Fitting a helical minibinder to a DinB family protein

How can a small protein grip a helix that offers flat, glycine-lined patches right beside polar side chains? Covering a flat patch takes a close fit, while covering a polar group costs it water that the binder may have to replace. This is the problem posed by our target, a DinB family protein from Bacillota. The site follows a target helix from Arg116 to Ala138, with Trp107 and Trp112 near one end and a loop bearing Phe35, Pro36 and Arg37 toward the other. All the structures and binding effects described here are computed, and none is measured.

The target sequence is: MLDSIKGLFEDWQYTRGIVKSFVQELSDTDLDKPFPRKKLNSIRKQCEELVQIQSCYIKGIQTGDISFNYDKVADNSKSGLLTEMEKYDSILEEILENCNGTEIINWHGQDWNIHRHLSAMTGHEQMHIGQIIGFCYATDIQIPQQIVNEMALDG

The starting binder, 65 residues long, is: MSKKAELIFDSFEESLEDASENGGNLGAVVGAFVRAILKNVKDPKELLELLVKQEEVFERVVKGQ

Predicted complex (target, then binder):
Amino acid sequence: MLDSIKGLFEDWQYTRGIVKSFVQELSDTDLDKPFPRKKLNSIRKQCEELVQIQSCYIKGIQTGDISFNYDKVADNSKSGLLTEMEKYDSILEEILENCNGTEIINWHGQDWNIHRHLSAMTGHEQMHIGQIIGFCYATDIQIPQQIVNEMALDG
Amino acid sequence: MSKKAELIFDSFEESLEDASENGGNLGAVVGAFVRAILKNVKDPKELLELLVKQEEVFERVVKGQ
């Protein structure tokens, strides 16, 4: 894997690892607690969105065009979400092994290089991680200790 | 909104636009904002509101709004 792409893939893996920890360690009750927004109104639905959006970024690399049309995740149980996450991370790794750093993805009429495309994917994930943490604080859901440590949330 | 939170948000928007234009690391910019807001905003409702508002800016700047 090209070194610049490997760094971006490692940033992704670290970031997705935080989402996996939320899915693994939160109860089903906490995952389904009402989130104060119209759409994606639970942590489970946020995590489901993150799986589906990663698939869009992967397809963007494969086809050369980003589109945010996706098939809905069929199984949004904890095990179903984790299985989909592992599947897409394996597909992403395989695709990135074959990239040479010159790949271009069309973003609605703009040409993006592979580095910008990958950094946007991680940025989207981190944005929703922030929302999940903020929601946990607002509803007294205890954030898993691994995430507290990894993100230095205790100060 | 506190003055500190406003400064952090304005810095985020400028950094995101700069990174988007100049091929910078969009994930690093987003992550820095998330950490800064989580550290500096103590009211959970204000915190969540700012993190959702970040999504609006990201959609505009990154997805070409």

The binder meets the site mainly through its second and third helices. Each trial mutates the best design so far and is compared with it.

Trial 1 changes leucine 47 to glutamine and valine 52 to alanine in the third helix, where Leu47 rests on target Gly134 and Tyr137, and Val52 on target Gln131. Computationally, this binder performs comparably to the starting design, which stays in place. Both new residues only graze their partners, suggesting that neither original contact is essential.

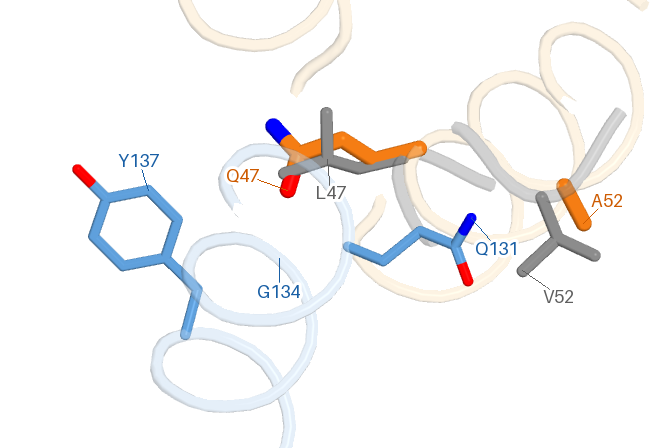
Leucine 47 to glutamine and valine 52 to alanine near target Gln131, Gly134 and Tyr137, with old side chains gray, new ones orange and target residues blue. Throughout, dashed lines are the polar contacts of just the one model drawn; the text counts only contacts that most of the models share.

Trial 2 changes leucine 38 to glutamine and leucine 51 to glutamine. Leu38, in the second helix, touches target Ile133, while Leu51, in the third, covers target Gly130 and Gln131. The mutations sharply decrease predicted affinity and are dropped. Gln38 still meets Ile133, and Gln51 even hydrogen bonds to the Gly130 backbone. Burying polar amides in place of leucines probably costs more than that bond repays.

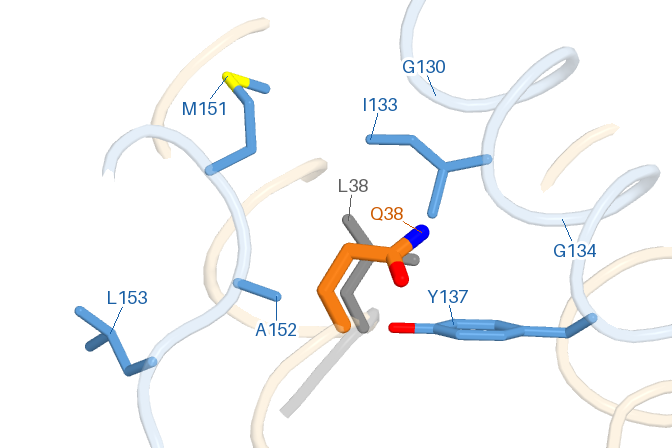
Leucine 38 to glutamine, with target Gly130, Ile133, Gly134, Tyr137 and Leu153.

Trial 3 changes glutamine 54 to histidine and glutamate 55 to tyrosine. Both third-helix residues touch target Met127, and Glu55 also forms a salt bridge with target Arg37 and a hydrogen bond with target Gln131. Predicted engagement fades greatly, so neither mutation is kept. Both replacements still touch Met127, and Tyr55 lies against target His128 and Gln131, but the salt bridge and hydrogen bond vanish, a plausible cause of the loss.

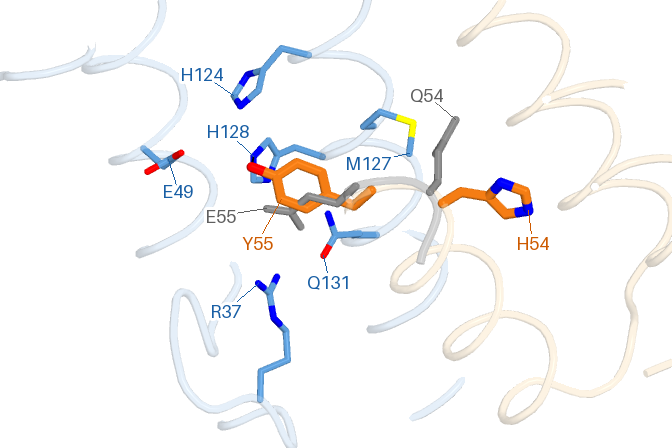
Glutamate 55 to tyrosine and glutamine 54 to histidine, with target Arg37, Met127, His128 and Gln131.

Trial 4 changes asparagine 25 to leucine and leucine 48 to serine. Asn25, in a loop, only brushes the target, whereas Leu48, in the third helix, nestles among target Phe35, Pro36, Gln131, Gly134 and Phe135. The modelled complex appears less stable, and the pair is discarded. Leu25 gains contact with target His115 and Ser119, but Ser48 scarcely reaches Phe135. Emptying that largely nonpolar pocket probably outweighs the gain.

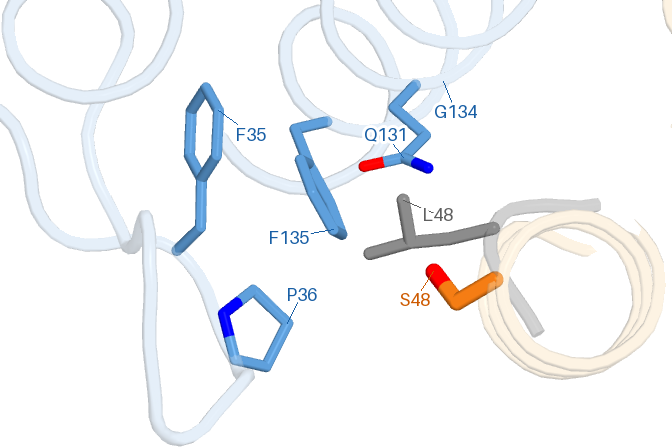
Leucine 48 to serine, with target Phe35, Pro36, Gln131, Gly134 and Phe135.

Trial 5 changes glutamine 54 to phenylalanine and glutamate 55 to methionine, revisiting the pair over target Met127. Computationally, this binder compares unfavorably with the best design so far and is set aside. Both replacements touch Met127, and Met55 adds target His128. Nonpolar contact apparently cannot make up for the glutamate's bonds to target Arg37 and Gln131.

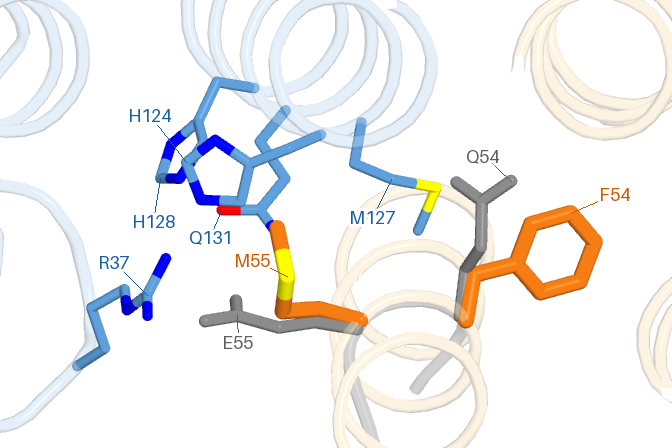
Glutamate 55 to methionine and glutamine 54 to phenylalanine, with target Arg37, Met127, His128 and Gln131.

Trial 6 changes leucine 26 to glutamine and leucine 48 to lysine. Leu26, early in the second helix, lies against target Trp112, Ser119 and Ala120, and Leu48 fills the pocket by target Phe35 and Phe135. Predicted affinity falls steeply, and both mutations are dropped. Gln26 adds hydrogen bonds to Ser119 and the backbone of target Arg116 but leaves Trp112. Lys48 trades its packing for a hydrogen bond to the backbone of target Pro36. As in trial 2, new hydrogen bonds seem poor payment for lost nonpolar contact.

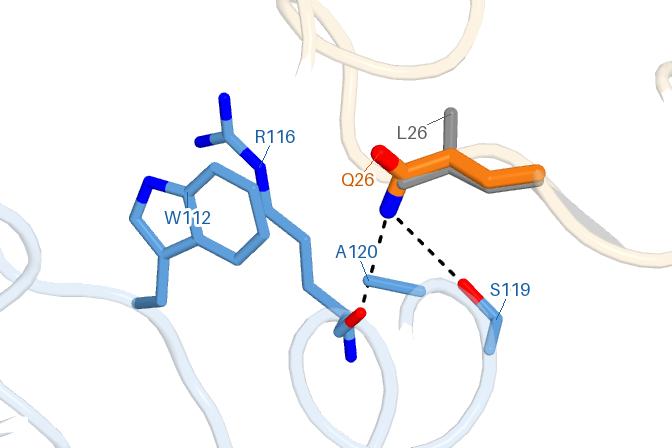
Leucine 26 to glutamine, with target Trp112, Arg116, Ser119 and Ala120.

Trial 7 changes leucine 26 to isoleucine and glycine 27 to alanine. Leu26 touches target Trp112, Ser119 and Ala120, while Gly27 offers only a backbone hydrogen bond to Ser119. Predicted engagement intensifies, making this the best design so far, and both mutations are carried forward. Ile26 keeps the leucine's partners, and Ala27 keeps the backbone bond while setting its methyl against target Ser119 and Thr122. Alanine may fill a small gap and steady the helix, although the trial cannot divide the credit.

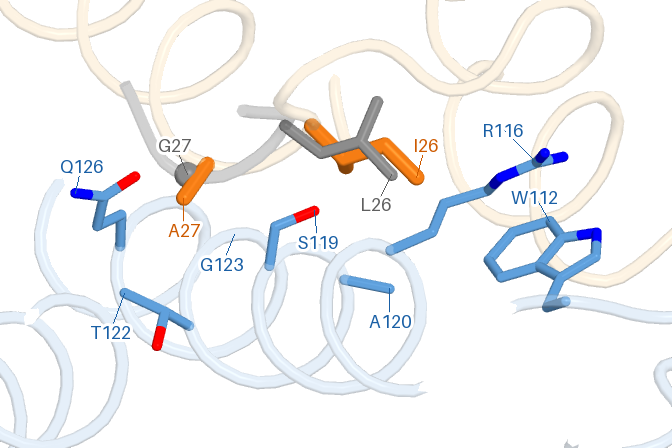
Leucine 26 to isoleucine and glycine 27 to alanine, with target Trp112, Ser119, Ala120 and Thr122.

Trial 8 changes leucine 51 to glutamate and glutamate 55 to tyrosine. Leu51 covers target Gly130 and Gln131, and Glu55 bonds to target Arg37 and Gln131. The modelled complex appears far less stable, so the pair is discarded. Glu51 puts a charge on the patch that leucine covered, while Tyr55 touches target Met127 and His128 without the glutamate's bonds. Either could be costly.

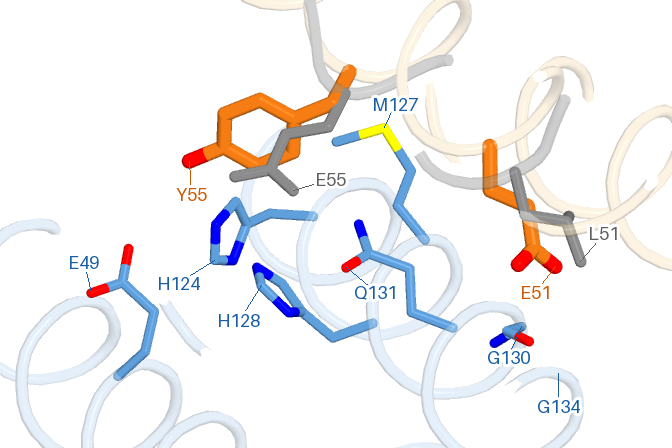
Glutamate 55 to tyrosine and leucine 51 to glutamate, with target Met127, His128, Gly130 and Gln131.

Trial 9 changes valine 34 to proline and glutamate 55 to alanine. Val34, midway along the second helix, now sits loosely near target Gly130, while Glu55 pairs with target Arg37. Computationally, this binder fares much worse and is not kept. Pro34 touches Gly130, and Ala55 retains only target Met127. The salt bridge is missing again, but proline may also distort the helix, since binder Ala27 and Val30 lose contacts too.

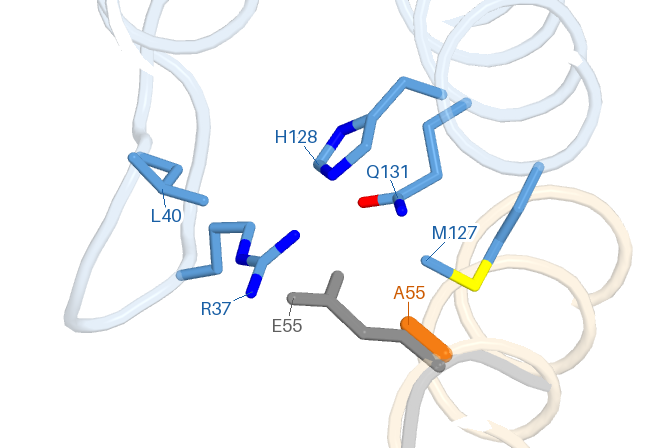
Glutamate 55 to alanine, with target Arg37, Met127, His128 and Gln131.

Trial 10 changes alanine 19 to glutamine and asparagine 22 to glutamine, both first-helix residues that just brush target Arg116. The mutations decrease predicted affinity and are dropped. Neither glutamine makes lasting contact with the target, and the small shifts elsewhere do not clearly explain the result.

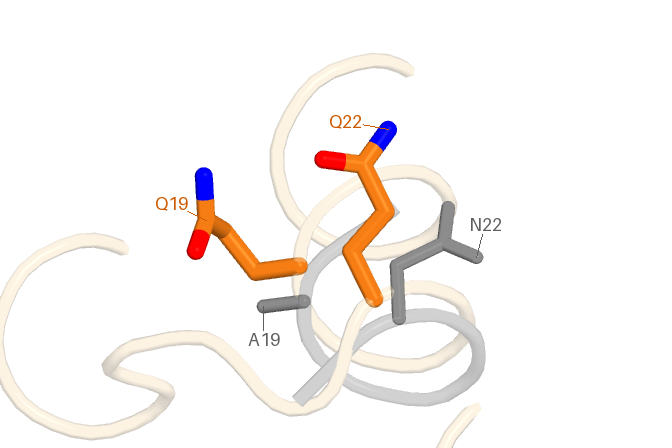
Alanine 19 to glutamine and asparagine 22 to glutamine, with no target residue close enough to be drawn.

Trial 11 changes alanine 27 to valine and valine 62 to threonine. Ala27 meets target Ser119 and Thr122, and Val62, late in the third helix, leans on target Trp107 and Trp112. Predicted engagement fades, so Ala27 and Val62 remain. Val27 reaches target Gly123 but loses the backbone-to-backbone bond with Ser119, and Thr62 brings a hydroxyl to the tryptophans. An altered fit at 27 or added polarity at 62 could be responsible.

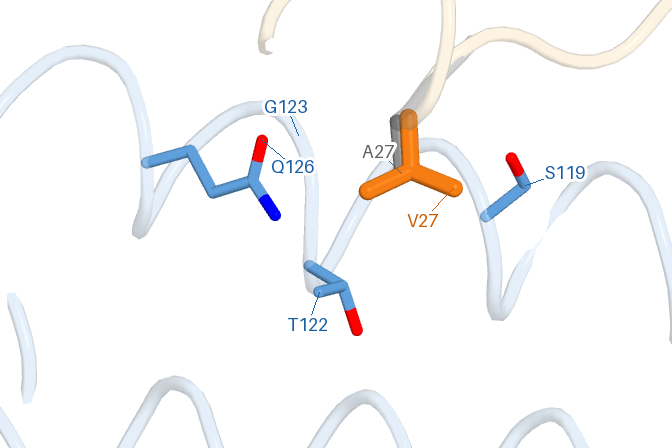
Alanine 27 to valine, with target Ser119, Thr122, Gly123 and Gln126.

Trial 12 changes valine 52 to proline and phenylalanine 58 to alanine. Val52 touches target Gln131, and the ring of Phe58 lies on target His124 and Met127. The modelled complex appears far less stable, and the pair is discarded. No reliable binding arrangement emerges, so there are no new contacts to read. Proline may disrupt the third helix, and alanine removes a broad nonpolar surface.

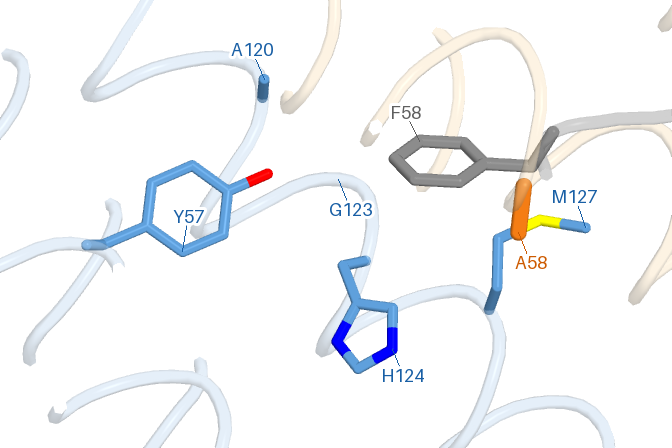
Phenylalanine 58 to alanine, with target Tyr57, Gly123, His124 and Met127.

Trial 13 changes leucine 51 to phenylalanine and lysine 63 to glutamate. Leu51 covers target Gly130 and Gln131, while Lys63, near the binder's end, touches target Phe68 and bonds through its backbone to target His108. Computationally, this binder performs about as well as the best design so far, which stands. Both replacements keep these contacts. The charge at 63 seems unimportant, perhaps because its hydrogen bond uses the backbone.

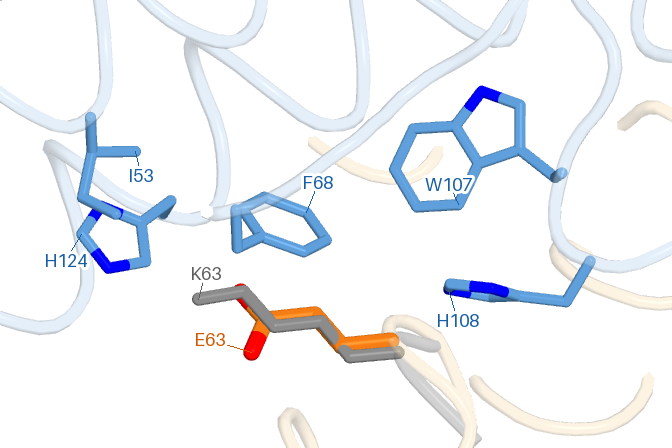
Lysine 63 to glutamate, with target Phe68, Trp107 and His108.

Trial 14 changes valine 30 to alanine and glutamate 55 to glutamine. Val30, in the second helix, fits against target Gly123, Gln126 and Met127, and Glu55 bonds to target Arg37 and Gln131. Predicted affinity drops sharply, and neither mutation is kept. Ala30 loses Gln126. Gln55 hydrogen bonds to target His128 and Gln131 but cannot form a salt bridge. Because glutamine preserves the shape, this hints that the charge matters, though the smaller residue at 30 may contribute.

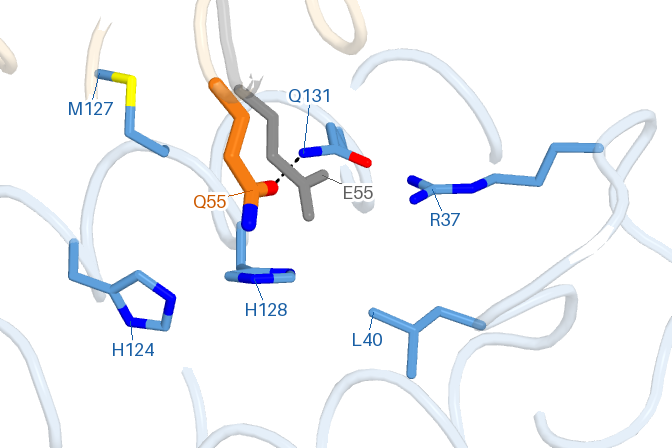
Glutamate 55 to glutamine, with target Arg37, Met127, His128 and Gln131.

Trial 15 changes leucine 38 to phenylalanine and leucine 47 to arginine. Leu38 touches target Ile133, and Leu47 rests on target Gly134 and Tyr137. Predicted engagement intensifies, and both mutations pass into a new best design so far. Phe38 spreads across target Ile133, Gly134, Tyr137 and Leu153, while Arg47 only skims Tyr137. The ring seems to take over and extend the surface that Leu47 covered, although neither mutation is tested alone.

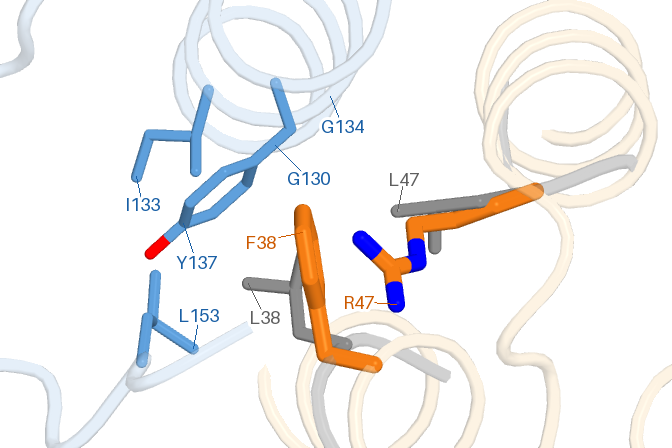
Leucine 38 to phenylalanine and leucine 47 to arginine, with target Ile133, Gly134, Tyr137 and Leu153.

Trial 16 changes glutamate 14 to alanine and leucine 51 to phenylalanine. Glu14, in the first helix, has no lasting target contact, and Leu51 lies over target Gly130 and Gln131. The modelled complex appears about as stable as before, and the mutations are not adopted. Ala14 stays clear of the target. Phe51 covers the same patch, but binder Leu48 and Val52 lose contacts, so extra bulk may simply displace its neighbors.

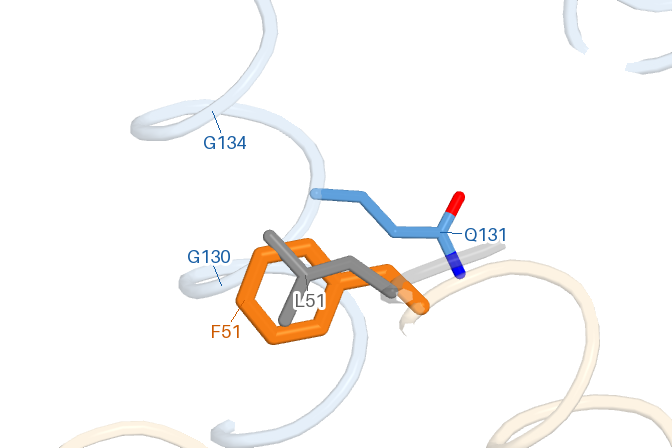
Leucine 51 to phenylalanine, with target Gly130, Gln131 and Gly134.

Trial 17 changes alanine 27 to threonine and lysine 63 to tyrosine. Ala27 sits against target Ser119 and Thr122, and Lys63 against target Phe68. Computationally, this binder is on a par with the best design so far, which is retained. Thr27 keeps the backbone bond to Ser119 and adds hydrogen bonds to the backbones of target Ser119 and Gly123, while binder Gly31 loses its bond to target Gln126. Tyr63 adds contact with target Trp107. Gains and losses may cancel, and since threonine resembles valine in size, bulk at 27 alone is unlikely to explain trial 11.

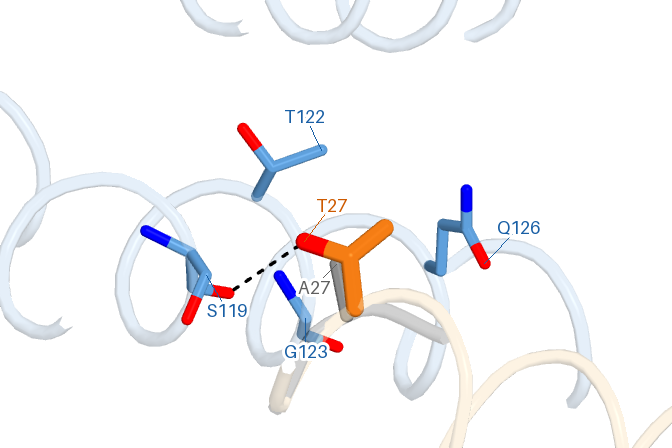
Alanine 27 to threonine, with target Ser119, Thr122, Gly123 and Gln126.

Trial 18 changes glycine 23 to aspartate and glutamate 56 to lysine. Gly23, in a loop, grazes target Arg116, and Glu56, in the third helix, makes no lasting target contact. Predicted affinity is essentially unaltered, and the pair is not kept. Lys56 stays clear, while Asp23 forms a salt bridge with Arg116 and a hydrogen bond with target Asn113. At the rim of the site, such bonds may be worth little more than the bonds to water they replace.

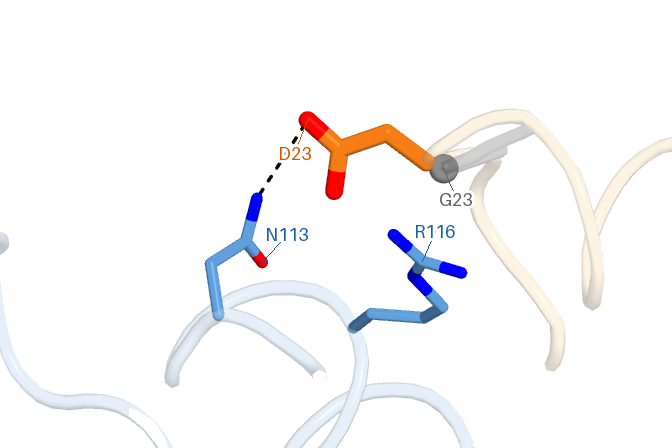
Glycine 23 to aspartate, with target Asn113 and Arg116.

Trial 19 changes alanine 32 to serine and leucine 51 to phenylalanine. Ala32, in the second helix, does not engage the target, while Leu51 covers target Gly130 and Gln131. Predicted engagement remains steady, leaving the best design so far unchanged. Ser32 makes no lasting contact, and Phe51 keeps the leucine's partners while binder Leu48 again loses some of its own. The ring seems tolerated without adding anything.

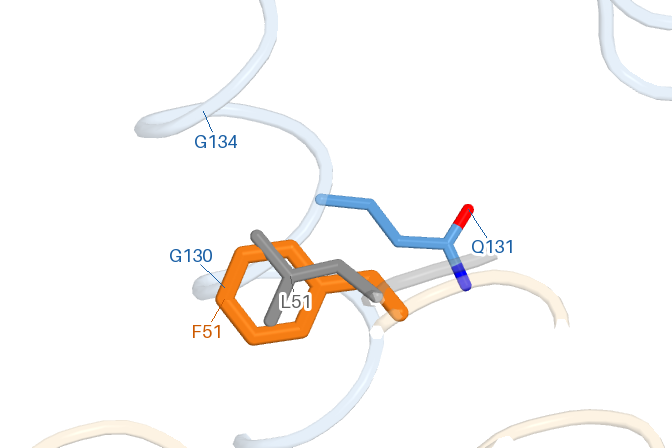
Leucine 51 to phenylalanine, with target Gly130, Gln131 and Gly134.

The best design overall is the one from trial 15, carrying Ile26, Ala27, Phe38 and Arg47. It is predicted to bind better than the starting design, and its interface is modelled with confidence.

Its sequence is: MSKKAELIFDSFEESLEDASENGGNIAAVVGAFVRAIFKNVKDPKERLELLVKQEEVFERVVKGQ

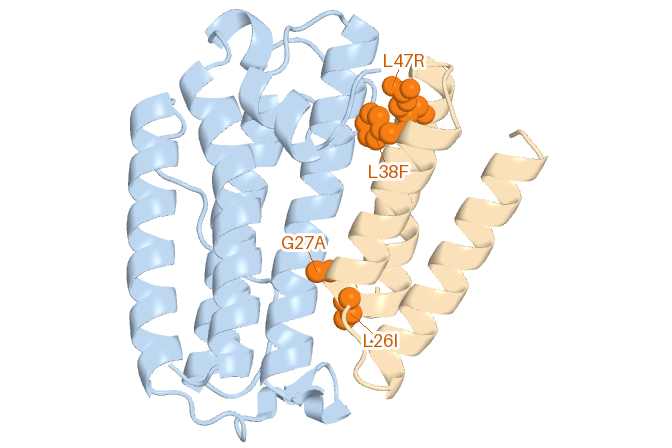
The whole final complex, with the target pale blue, the binder pale orange and side chains that differ from the start as orange spheres.

What does this target want from a binder? Allowing for the fact that mutations always come in pairs, the predictions favor a close nonpolar fit along the target helix. In the binder, that means Ile26 by target Trp112, a compact Ala27 by target Ser119 and Thr122, Val30 over target Gly123, and an aromatic Phe38 spanning target Ile133 to Tyr137. Opposite these, they favor Leu48 in the pocket by target Phe35 and Phe135, leucine or phenylalanine at 51 over target Gly130, Phe58 on target His124 and Met127, and Val62 against the target's tryptophans. Amid this packing they favor Glu55, paired with target Arg37 and Gln131, since every variant replacing it is predicted to bind less well.

Binder positions 47 and 63 appear tolerant, and added bonds at the rim bring no evident gain. The predictions argue against polar or charged side chains at binder positions 26, 38, 48 and 51, against shrinking Val30 or Phe58, against proline within the contacting helices, and against giving up the negative charge at 55.